Reshaping an antibody against the SANTA domain of Mis18-binding protein 1

The starting design was a 230-residue antibody Fv with no reliably predicted position on its target, the SANTA domain of human Mis18-binding protein 1. All structures and binding changes here were computed, not measured.

Target sequence: VQLQEWMIKSINNNTAICVEGKLIDVTNIYWHSNVIIERIEHNKLRTISGNVYILKGMIDQISMKEAGYPNYLIRKFMFGFPENWKE

Starting design: VH: EVQLVESGAEVKKPGSSVKVSCKASGGTFSDYDISWVRQAPGQGLEWMGRIEPLIGTTRYAQKFQGRVTITADESTSTAYMELSSLRSEDTAVYYCARQYADTPSFYFDYWGQGTTVTVSS VL: QSALTQPASVSGSLGQSVTISCTGTSSDISISNFLSWYQQHPGKAPNLMIYDTKRASGVSNRFSGSKSGNTASLTISGLQAEDEADYYCSSLASNSRWVFGGGTKLTVL

Folding the sequences together gives this model.
């Protein structure tokens, strides 16, 4: 699954993270992942369901700010998941 | 095994509301989105809306916007659909159906047995 | 009108093949990767038959799905009496809303 204009979401009382964004090659369809359990690469992730997500482009900073995430977190995930993403 | 069990049939008067339940078993409730689809007698399937329990959002077909409310209770693995300001044309069988939350496959793999709602004066 | 167009009815004789079409009628509908097919017998809930071009678990290989452009097709070969049912296509439209086709009644002669 490939997403653009993506953001991260903290779920389950900040114990888990999923990703949300627009599906590539499909007009105006937003999609959300299950819980992210593995960082394969900075832009390539695996969910608890076994599906693989590829993140295209930078994080959607506007949506992240509107959702109330602090700037340091937005900057850490700017280009994908950092190696210490579980913090 | 995965099962979706809906509440029993309802007879309602015009202007009232109905709330149908859909209890899911087999699997983790938040792994799935739940849609509601209705079918009037002799008619086709009509998608009403969806709840995405993992992220807590809902989306409704424009025809039902303002009259339908879809909710979920994760602790009981139950989704609910409430339709207000009932009219005789709302007489239909109401199905719940599920879709796996993080799959790009766009299909409803399990369906409830259907709940008949009859609106008559 | 539905944004997915199906013929109202099709018919075929036992042992023959029939094809049911499903065509997106607006730019808001893409069926290339998002289409599924459902079978519904009278008084029963719909059952998933085909998602994209793949058969759902337990579905006979007499059922096949294909697509070309903005049209998907369900083909049923070796028609049997139990294939007589209503068939619906469904797809994800823009704004993440689901749409069903109007349905096709298959009559087995």
């Amino acid at each position: 699954v490939q997403l653009q204009e993506w953001m991260i979401k903290s779920i389950n009382n900040n114990t888990a993270i999923c990703v949300e964004g627009k599906l590539i090659d499909v007009t105006n369809i937003y999609w959300h992942s299950n819980v992210i359990i593995e960082r394969i690469e900075h832009n390539k992730l695996r969910t608890i369901s076994g599906n693989v997500y590829i993140l295209k482009g930078m994080i959607d900073q506007i949506s992240m700010k509107e959702a109330g995430y602090p700037n340091y977190l937005i900057r850490k995930f700017m280009f994908g998941f950092p190696e210490n993403w579980k913090e | 095994e995965v099962q979706l069990v809906e509440s029993g049939a309802e007879v309602k008067k015009p202007g009232s509301s109905v709330k149908v339940s859909c209890k899911a078993s087999g699997g983790t409730f938040s792994d799935y989105d739940i849609s509601w689809v209705r079918q009037a007698p002799g008619q086709g399937l009509e998608w009403m809306g969806r709840i995405e329990p993992l992220i807590g959002t809902t989306r409704y077909a424009q025809k039902f916007q303002g009259r339908v409310t879809i909710t979920a209770d994760e602790s009981t693995s139950t989704a609910y659909m409430e339709l207000s300001s009932l009219r005789s044309e709302d007489t239909a069988v109401y199905y719940c159906a599920r879709q796996y939350a993080d799959t790009p496959s766009f299909y409803f793999d399990y369906w409830g047995q259907g709940t008949t709602v009859t609106v008559s004066s | 009108q539905s944004a997915l167009t199906q013929p109202a009815s099709v018919s075929g004789s036992l042992g023959q093949s029939v094809t049911i079409s499903c065509t997106g009628t607006s730019s808001d509908i893409s069926i290339s990767n998002f289409l599924s097919w459902y079978q519904q017998h009278p008084g029963k809930a719909p059952n998933l038959m085909i998602y994209d071009t793949k058969r759902a678990s337990g579905v006979s290989n007499r059922f096949s799905g294909s697509k070309s452009g903005n049209t998907a097709s369900l083909t049923i070969s070796g028609l049997q009496a139990e294939d007589e049912a209503d068939y619906y296509c469904s797809s994800l439209a823009s704004n993440s809303r689901w749409v069903f086709g109007g349905g096709t009644k298959l009559t087995v002669l």

Binder residues are labelled heavy or light, and numbering runs sequentially along each chain. Each step was built on, and compared with, the best design so far.

Heavy D33->R + heavy D102->I + light S96->K seemed to diminish predicted affinity. The replacements removed negative charges from CDR-H1 and CDR-H3 and added a positive one to CDR-L3. Neither design could be placed with confidence, so contacts could not explain the result, and the starting design stayed.

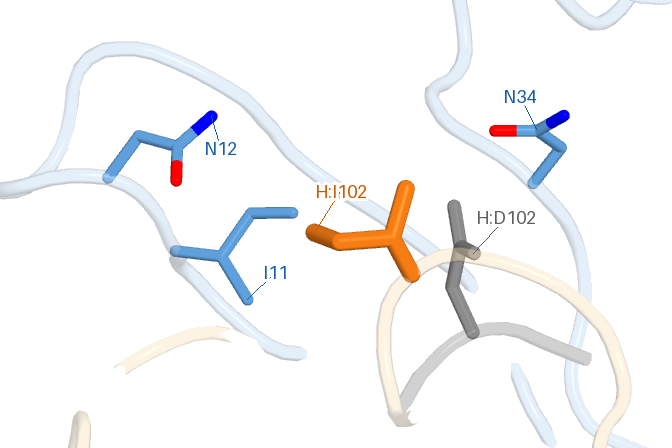
Heavy D102->I near target I11, N12 and N34, with the old binder laid onto the new pose, the old side chain gray, the new one orange and target residues blue. The close-ups each come from a single predicted structure, whose polar contacts are dashed; the text follows the consensus of the predictions, so the two can differ.

Heavy E52->S + heavy A101->F + light N33->K was strongly affinity-enhancing in the prediction, and became the best design so far. The antibody now had a defined position. In CDR-H2, heavy S52 hydrogen-bonded to target H32 and rested against it. In CDR-H3, heavy F101 lay across target H32, S33 and N34 while its backbone bonded to target W31. Light K33, in CDR-L1, only grazed target D25. A small hydroxyl and a broad ring plausibly suited this patch, though their contributions were not separated.

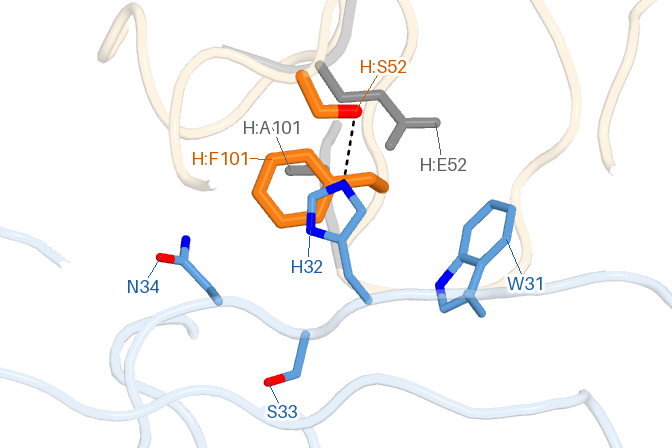
Heavy A101->F and E52->S with target W31, H32, S33 and N34.

The heavy Q99->H + heavy T103->S + light N95->G variant was predicted to bind about the same, and was not kept. Heavy position 99 made no lasting contact either way, and removing a methyl group at heavy 103 reduced its packing on target N51 to a light touch. Light G95 preserved the backbone hydrogen bond to target N28, a kind of bond that needs no side chain.

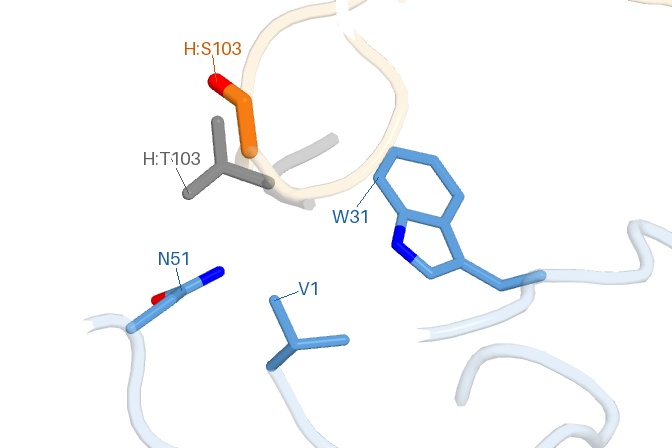
Heavy T103->S with target V1, W31 and N51.

Following heavy Y100->N + heavy T103->V, the modelled complex was less stable. Heavy Y100 had hydrogen-bonded to target S49 and N51, whereas the shorter asparagine held no regular contact. Valine, shaped much like threonine, still sat against target N51. The tyrosine's lost reach was therefore the likelier cause, although light N95 also lost its bond to target N28.

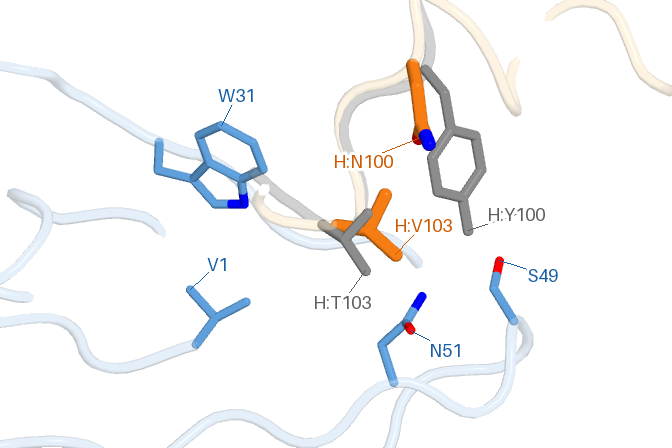
Heavy T103->V and Y100->N with target V1, W31, S49 and N51.

Taken as a set, heavy S52->I + heavy F101->S + heavy F108->L appeared to disfavor predicted binding strongly. Isoleucine still touched target H32 but had no hydroxyl to bond with it. Heavy S101 kept the backbone bond to target W31 and contact with target H32, yet left target S33 and N34 uncovered. Heavy position 108 stayed out of the interface, which cast more suspicion on the other two.

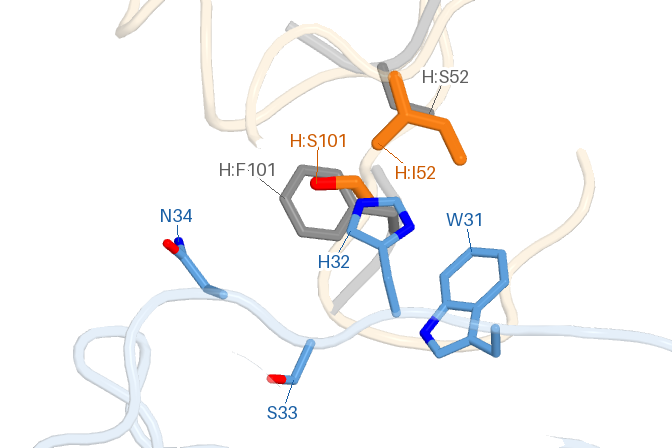
Heavy F101->S and S52->I with target W31, H32, S33 and N34.

With heavy I55->Q + light N95->H made, the antibody was expected to bind worse. Heavy I55 in CDR-H2 had leaned on target K9 and H32, and the polar glutamine met target C18 and H32 instead. Light H95 retained the backbone bond to target N28. Heavy S52 also stopped packing against target H32, so a looser fit around that histidine may have contributed.

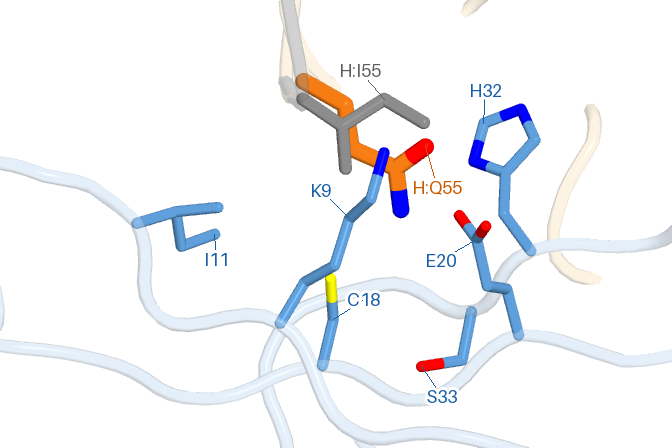
Heavy I55->Q with target K9, I11, C18, E20, H32 and S33.

Heavy S105->F + light S30->N + light F34->V seemed to lower computed affinity. In CDR-L1, light F34 had covered the hydrophobic target residues L23, V26 and I29, and the smaller valine scarcely reached the latter two. Heavy 105 and light 30 were marginal contacts at most, before and after. Lost hydrophobic coverage was the simplest reading.

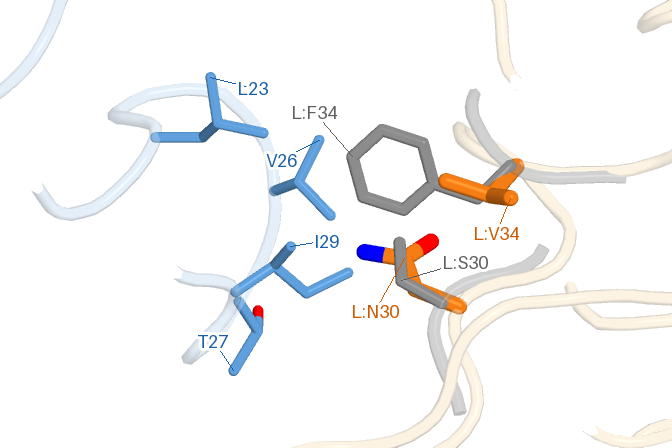
Light F34->V and S30->N with target L23, V26, T27 and I29.

Heavy F101->S + heavy T103->G was affinity-reducing in the model. Serine only brushed target W31 and H32, where phenylalanine had made a backbone bond and broad contact. Glycine exchanged threonine's packing against target N51 for faint touches. Both replacements took bulk out of CDR-H3, probably leaving the target surface poorly filled.

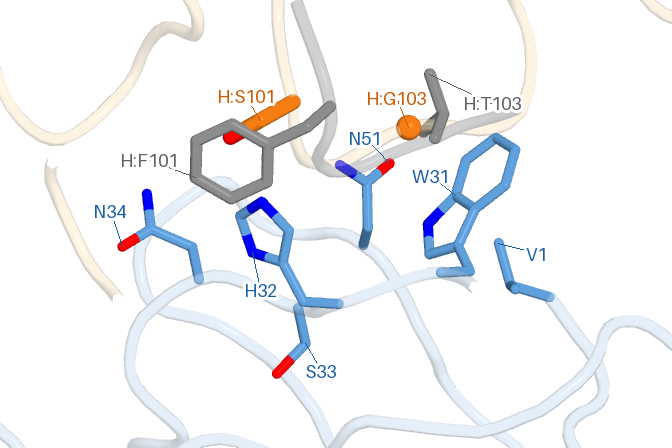
Heavy F101->S and T103->G with target V1, W31, H32, S33, N34 and N51.

The light I29->V + light W98->V variant was predicted to bind slightly better, and was carried forward. Neither position steadily touched the target before or after, so the effect was presumably indirect. The backbone of heavy T103 now bonded to target W31, light L92 settled against that tryptophan, and light S94 bonded to target N28. In exchange, heavy D102 lost bonds to target N34 and N51, and heavy F106 left target W31.

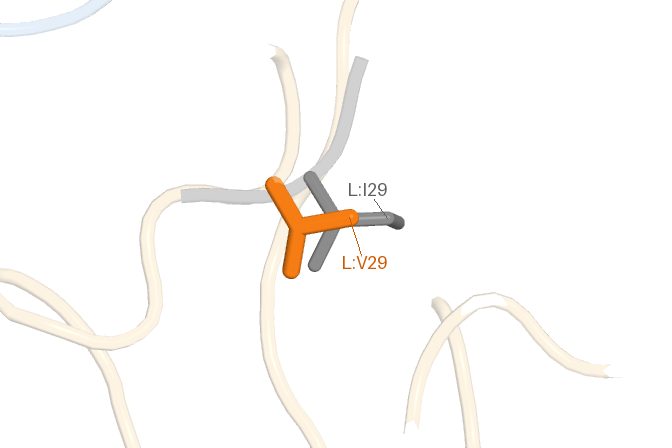
Light I29->V, with no target residue near enough to draw.

Following heavy I55->E + heavy D102->Q + light S96->Y, the predicted complex was far less stable, and its arrangement became uncertain. Heavy D102 had hydrogen-bonded to target T47, S49 and Y53, a cluster of hydroxyls well suited to a carboxylate. Longer, neutral glutamine may have fitted it poorly. However, the step also put a charge where heavy I55 had met target K9 and H32, and a bulky ring where light S96 had bonded to the backbone of target Y30.

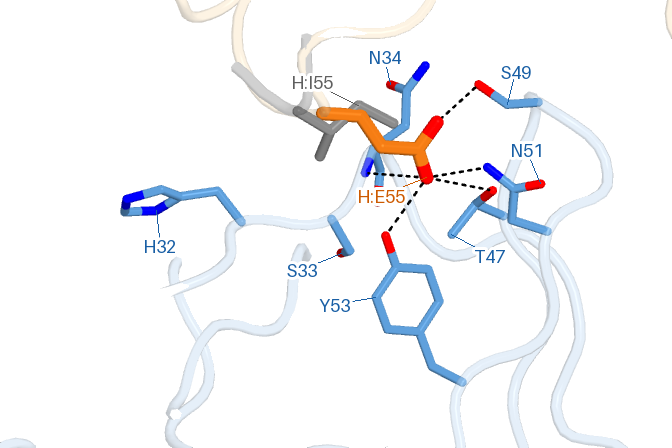
Heavy I55->E, with the old binder laid onto the new pose and target H32, S33, N34, T47, S49, N51 and Y53 drawn.

As a pair, heavy F101->L + light S27->N appeared to disfavor modelled binding. Leucine kept contact with target H32 but lost target S33 and N34 and the backbone bond to target W31. The light replacement gave up only a glancing touch on target T27. This suggested that hydrophobicity alone was insufficient at heavy 101, and that the ring's size and flatness mattered.

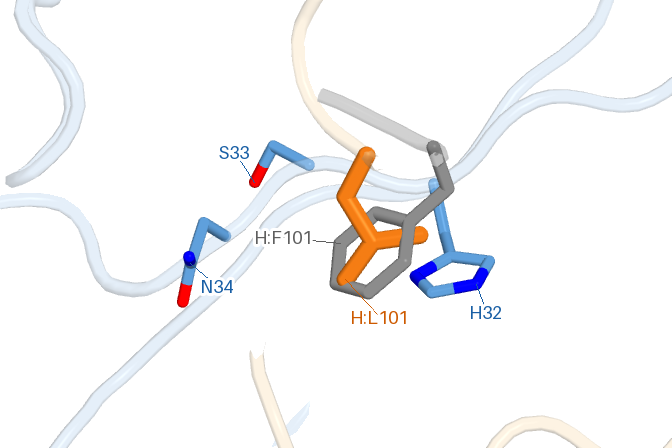
Heavy F101->L with target H32, S33 and N34.

With heavy I55->T + heavy S105->V, the antibody was expected to bind about equally well, and the pair was not retained. Threonine, branched like isoleucine, stayed against target K9 but let go of target H32, while heavy 105 still only skimmed target W31. New bonds, including heavy T57 to target K9, may have offset those heavy D102 lost to target S49 and N51.

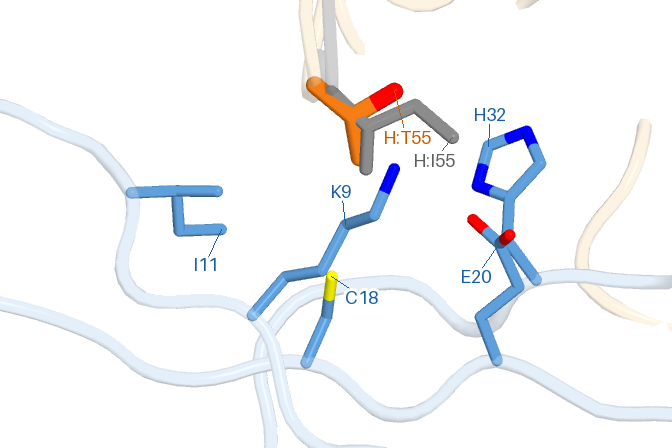
Heavy I55->T with target K9, I11, C18, E20 and H32.

Heavy Q99->H + heavy T103->S seemed to enhance predicted affinity slightly, giving a new best design so far. Histidine gave up a faint touch on target W31, and serine kept the backbone bond to it. The gains lay with their neighbours: heavy Y100, D102 and F106 came to rest on target S49, S33 and W31, respectively. The same pair had been neutral alongside light N95->G on an earlier background, and either difference could have mattered.

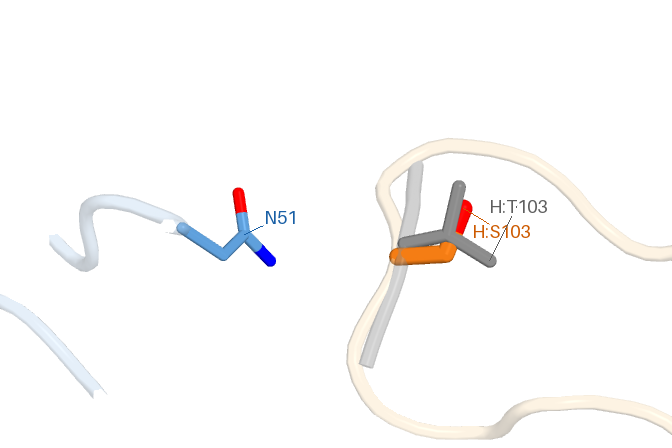
Heavy T103->S with target N51.

Light K33->V + light N95->L was roughly affinity-neutral in the prediction, and was set aside. Valine lay against target V26 as lysine had, suggesting that the charge was dispensable. Leucine kept the backbone-to-backbone bond with target N28 but lost asparagine's additional bond to it. Elsewhere, light S94 gained a bond to target N28 and heavy S52 lost its bond to target H32.

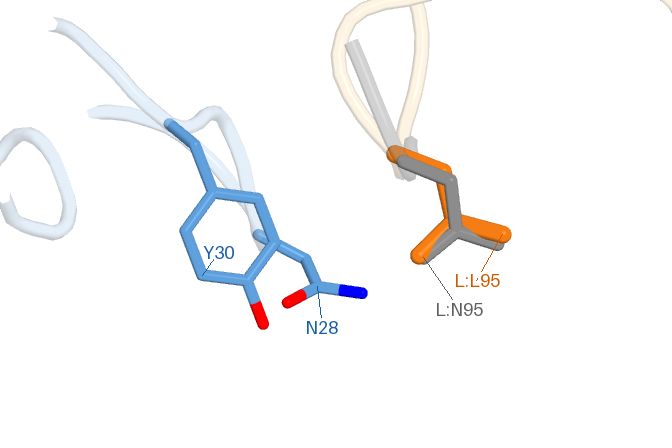
Light N95->L with target N28 and Y30.

The heavy D102->S + heavy S105->Y variant was predicted to bind far worse, and could no longer be placed reliably. Heavy D102 had been bonding to target T47, S49, N51 and Y53, a network that short, uncharged serine probably could not sustain. Tyrosine might also have crowded the interface where heavy S105 had just reached target W31.

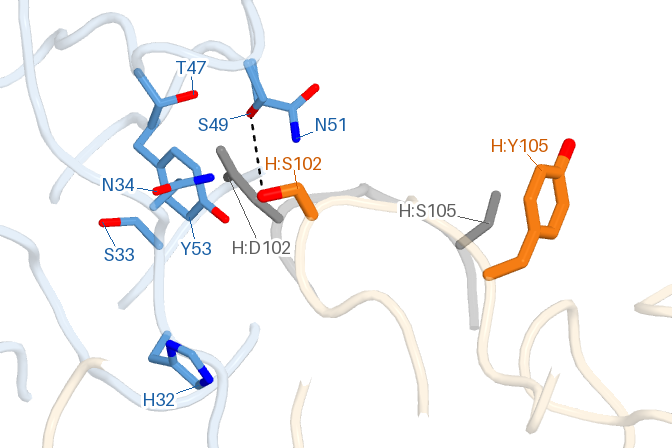
Heavy D102->S and S105->Y with target H32, S33, N34, T47, S49, N51 and Y53.

Following heavy D102->H + light F34->M, the modelled complex was much less stable. Histidine bonded to target N34 and, through its backbone, to target N51, but the bonds to target T47, S49 and Y53 disappeared. Heavy D31 and Y100 lost hydrogen bonds too. Methionine remained a hydrophobic contact, keeping target W31 and trading target L23 for V26, so losing the aspartate looked like the larger problem.

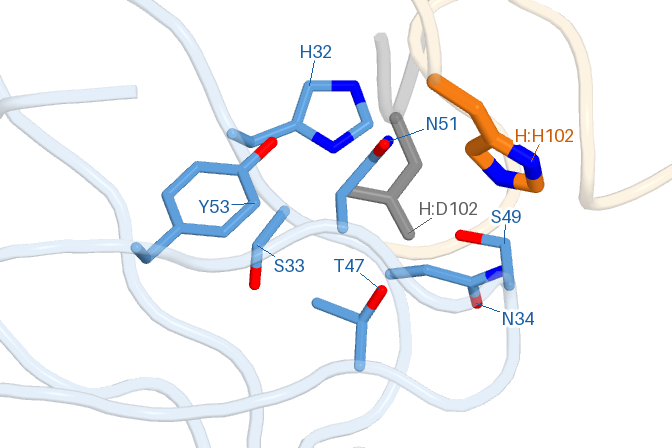
Heavy D102->H with target H32, S33, N34, T47, S49, N51 and Y53.

Taken together, heavy S52->I + heavy S103->P appeared to disfavor predicted binding. Isoleucine again touched target H32 without bonding to it, and heavy I55 shifted from target K9 and H32 to target I11. Proline, which lacks a backbone NH and restricts loop shape, met target N51 but lost the bond to target W31. Either replacement could have been responsible.

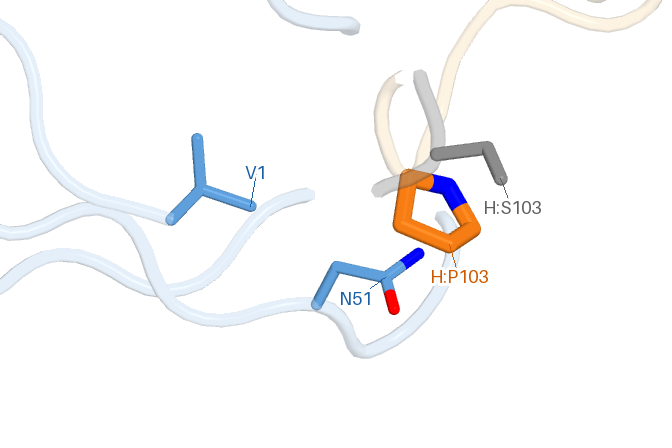
Heavy S103->P with target V1 and N51.

With heavy I55->Y + light S96->F made, the antibody was expected to bind worse. Tyrosine kept target K9 and H32, added target C18, and bonded to the backbone of target V19 and S33. Phenylalanine spread over target E20, Y30, W31 and H32 but gave up serine's bond to target Y30. Heavy S52 lost its bond to target H32 as well. The contacts did not clearly explain the decline, though the rings may have disturbed a better fit.

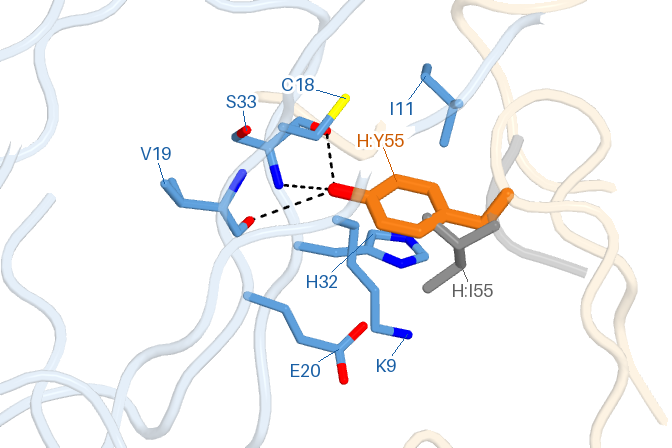
Heavy I55->Y with target K9, I11, C18, V19, E20, H32 and S33.

Heavy S52->E + heavy F101->A + light S30->R seemed to diminish computed affinity sharply. Both heavy positions returned to their starting residues: glutamate touched target H32 without a hydrogen bond, and alanine hardly reached the surface the ring had covered. Arginine lost light S30's contact with target V26. A new salt bridge between heavy R59 and target E20 evidently did not compensate.

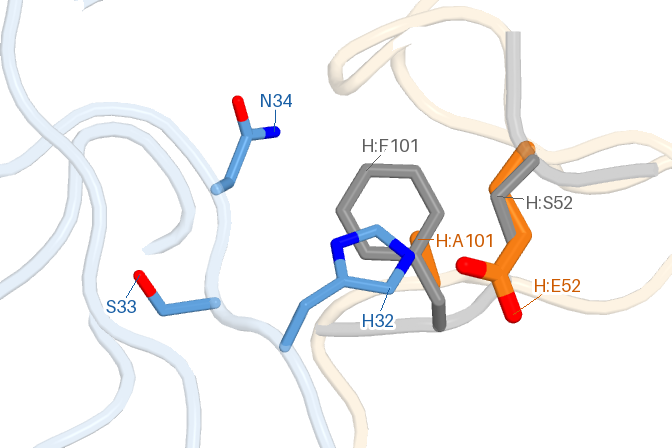
Heavy F101->A and S52->E with target H32, S33 and N34.

The best design overall carried heavy E52->S + Q99->H + A101->F + T103->S and light I29->V + N33->K + W98->V. It was predicted to bind far better than the start, with moderate confidence in its interface.

Final design: VH: EVQLVESGAEVKKPGSSVKVSCKASGGTFSDYDISWVRQAPGQGLEWMGRISPLIGTTRYAQKFQGRVTITADESTSTAYMELSSLRSEDTAVYYCARHYFDSPSFYFDYWGQGTTVTVSS VL: QSALTQPASVSGSLGQSVTISCTGTSSDVSISKFLSWYQQHPGKAPNLMIYDTKRASGVSNRFSGSKSGNTASLTISGLQAEDEADYYCSSLASNSRVVFGGGTKLTVL

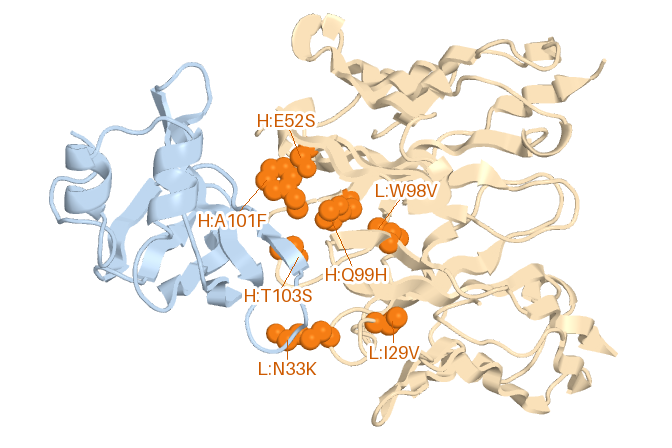
The whole final complex, with the target pale blue, the binder pale orange and side chains that differ from the start as orange spheres.

The predictions favored an interface centred on CDR-H3, although replacements always came in groups, so each preference is an inference. They favored aspartate at heavy 102, facing target T47, S49, N51 and Y53; once the antibody had a defined position, every variant replacing it fared far worse. Beside it they favored phenylalanine at heavy 101 across target H32, S33 and N34, tyrosine at heavy 100 reaching target S49, and a small residue such as serine at heavy 103 with its backbone bonded to target W31.

Around that core, they favored serine at heavy 52 against target H32, compact, branched isoleucine or threonine at heavy 55 against target K9, a large hydrophobic side chain at light 34 over target L23 and W31, and serine at light 96 beside the backbone of target Y30. Light 33 and light 95 were more forgiving. The predictions argued against shrinking the CDR-H3 rings, putting glycine or proline at heavy 103, enlarging heavy 52, and adding aromatic bulk at heavy 55, heavy 105 or light 96, even where that bulk created new contacts.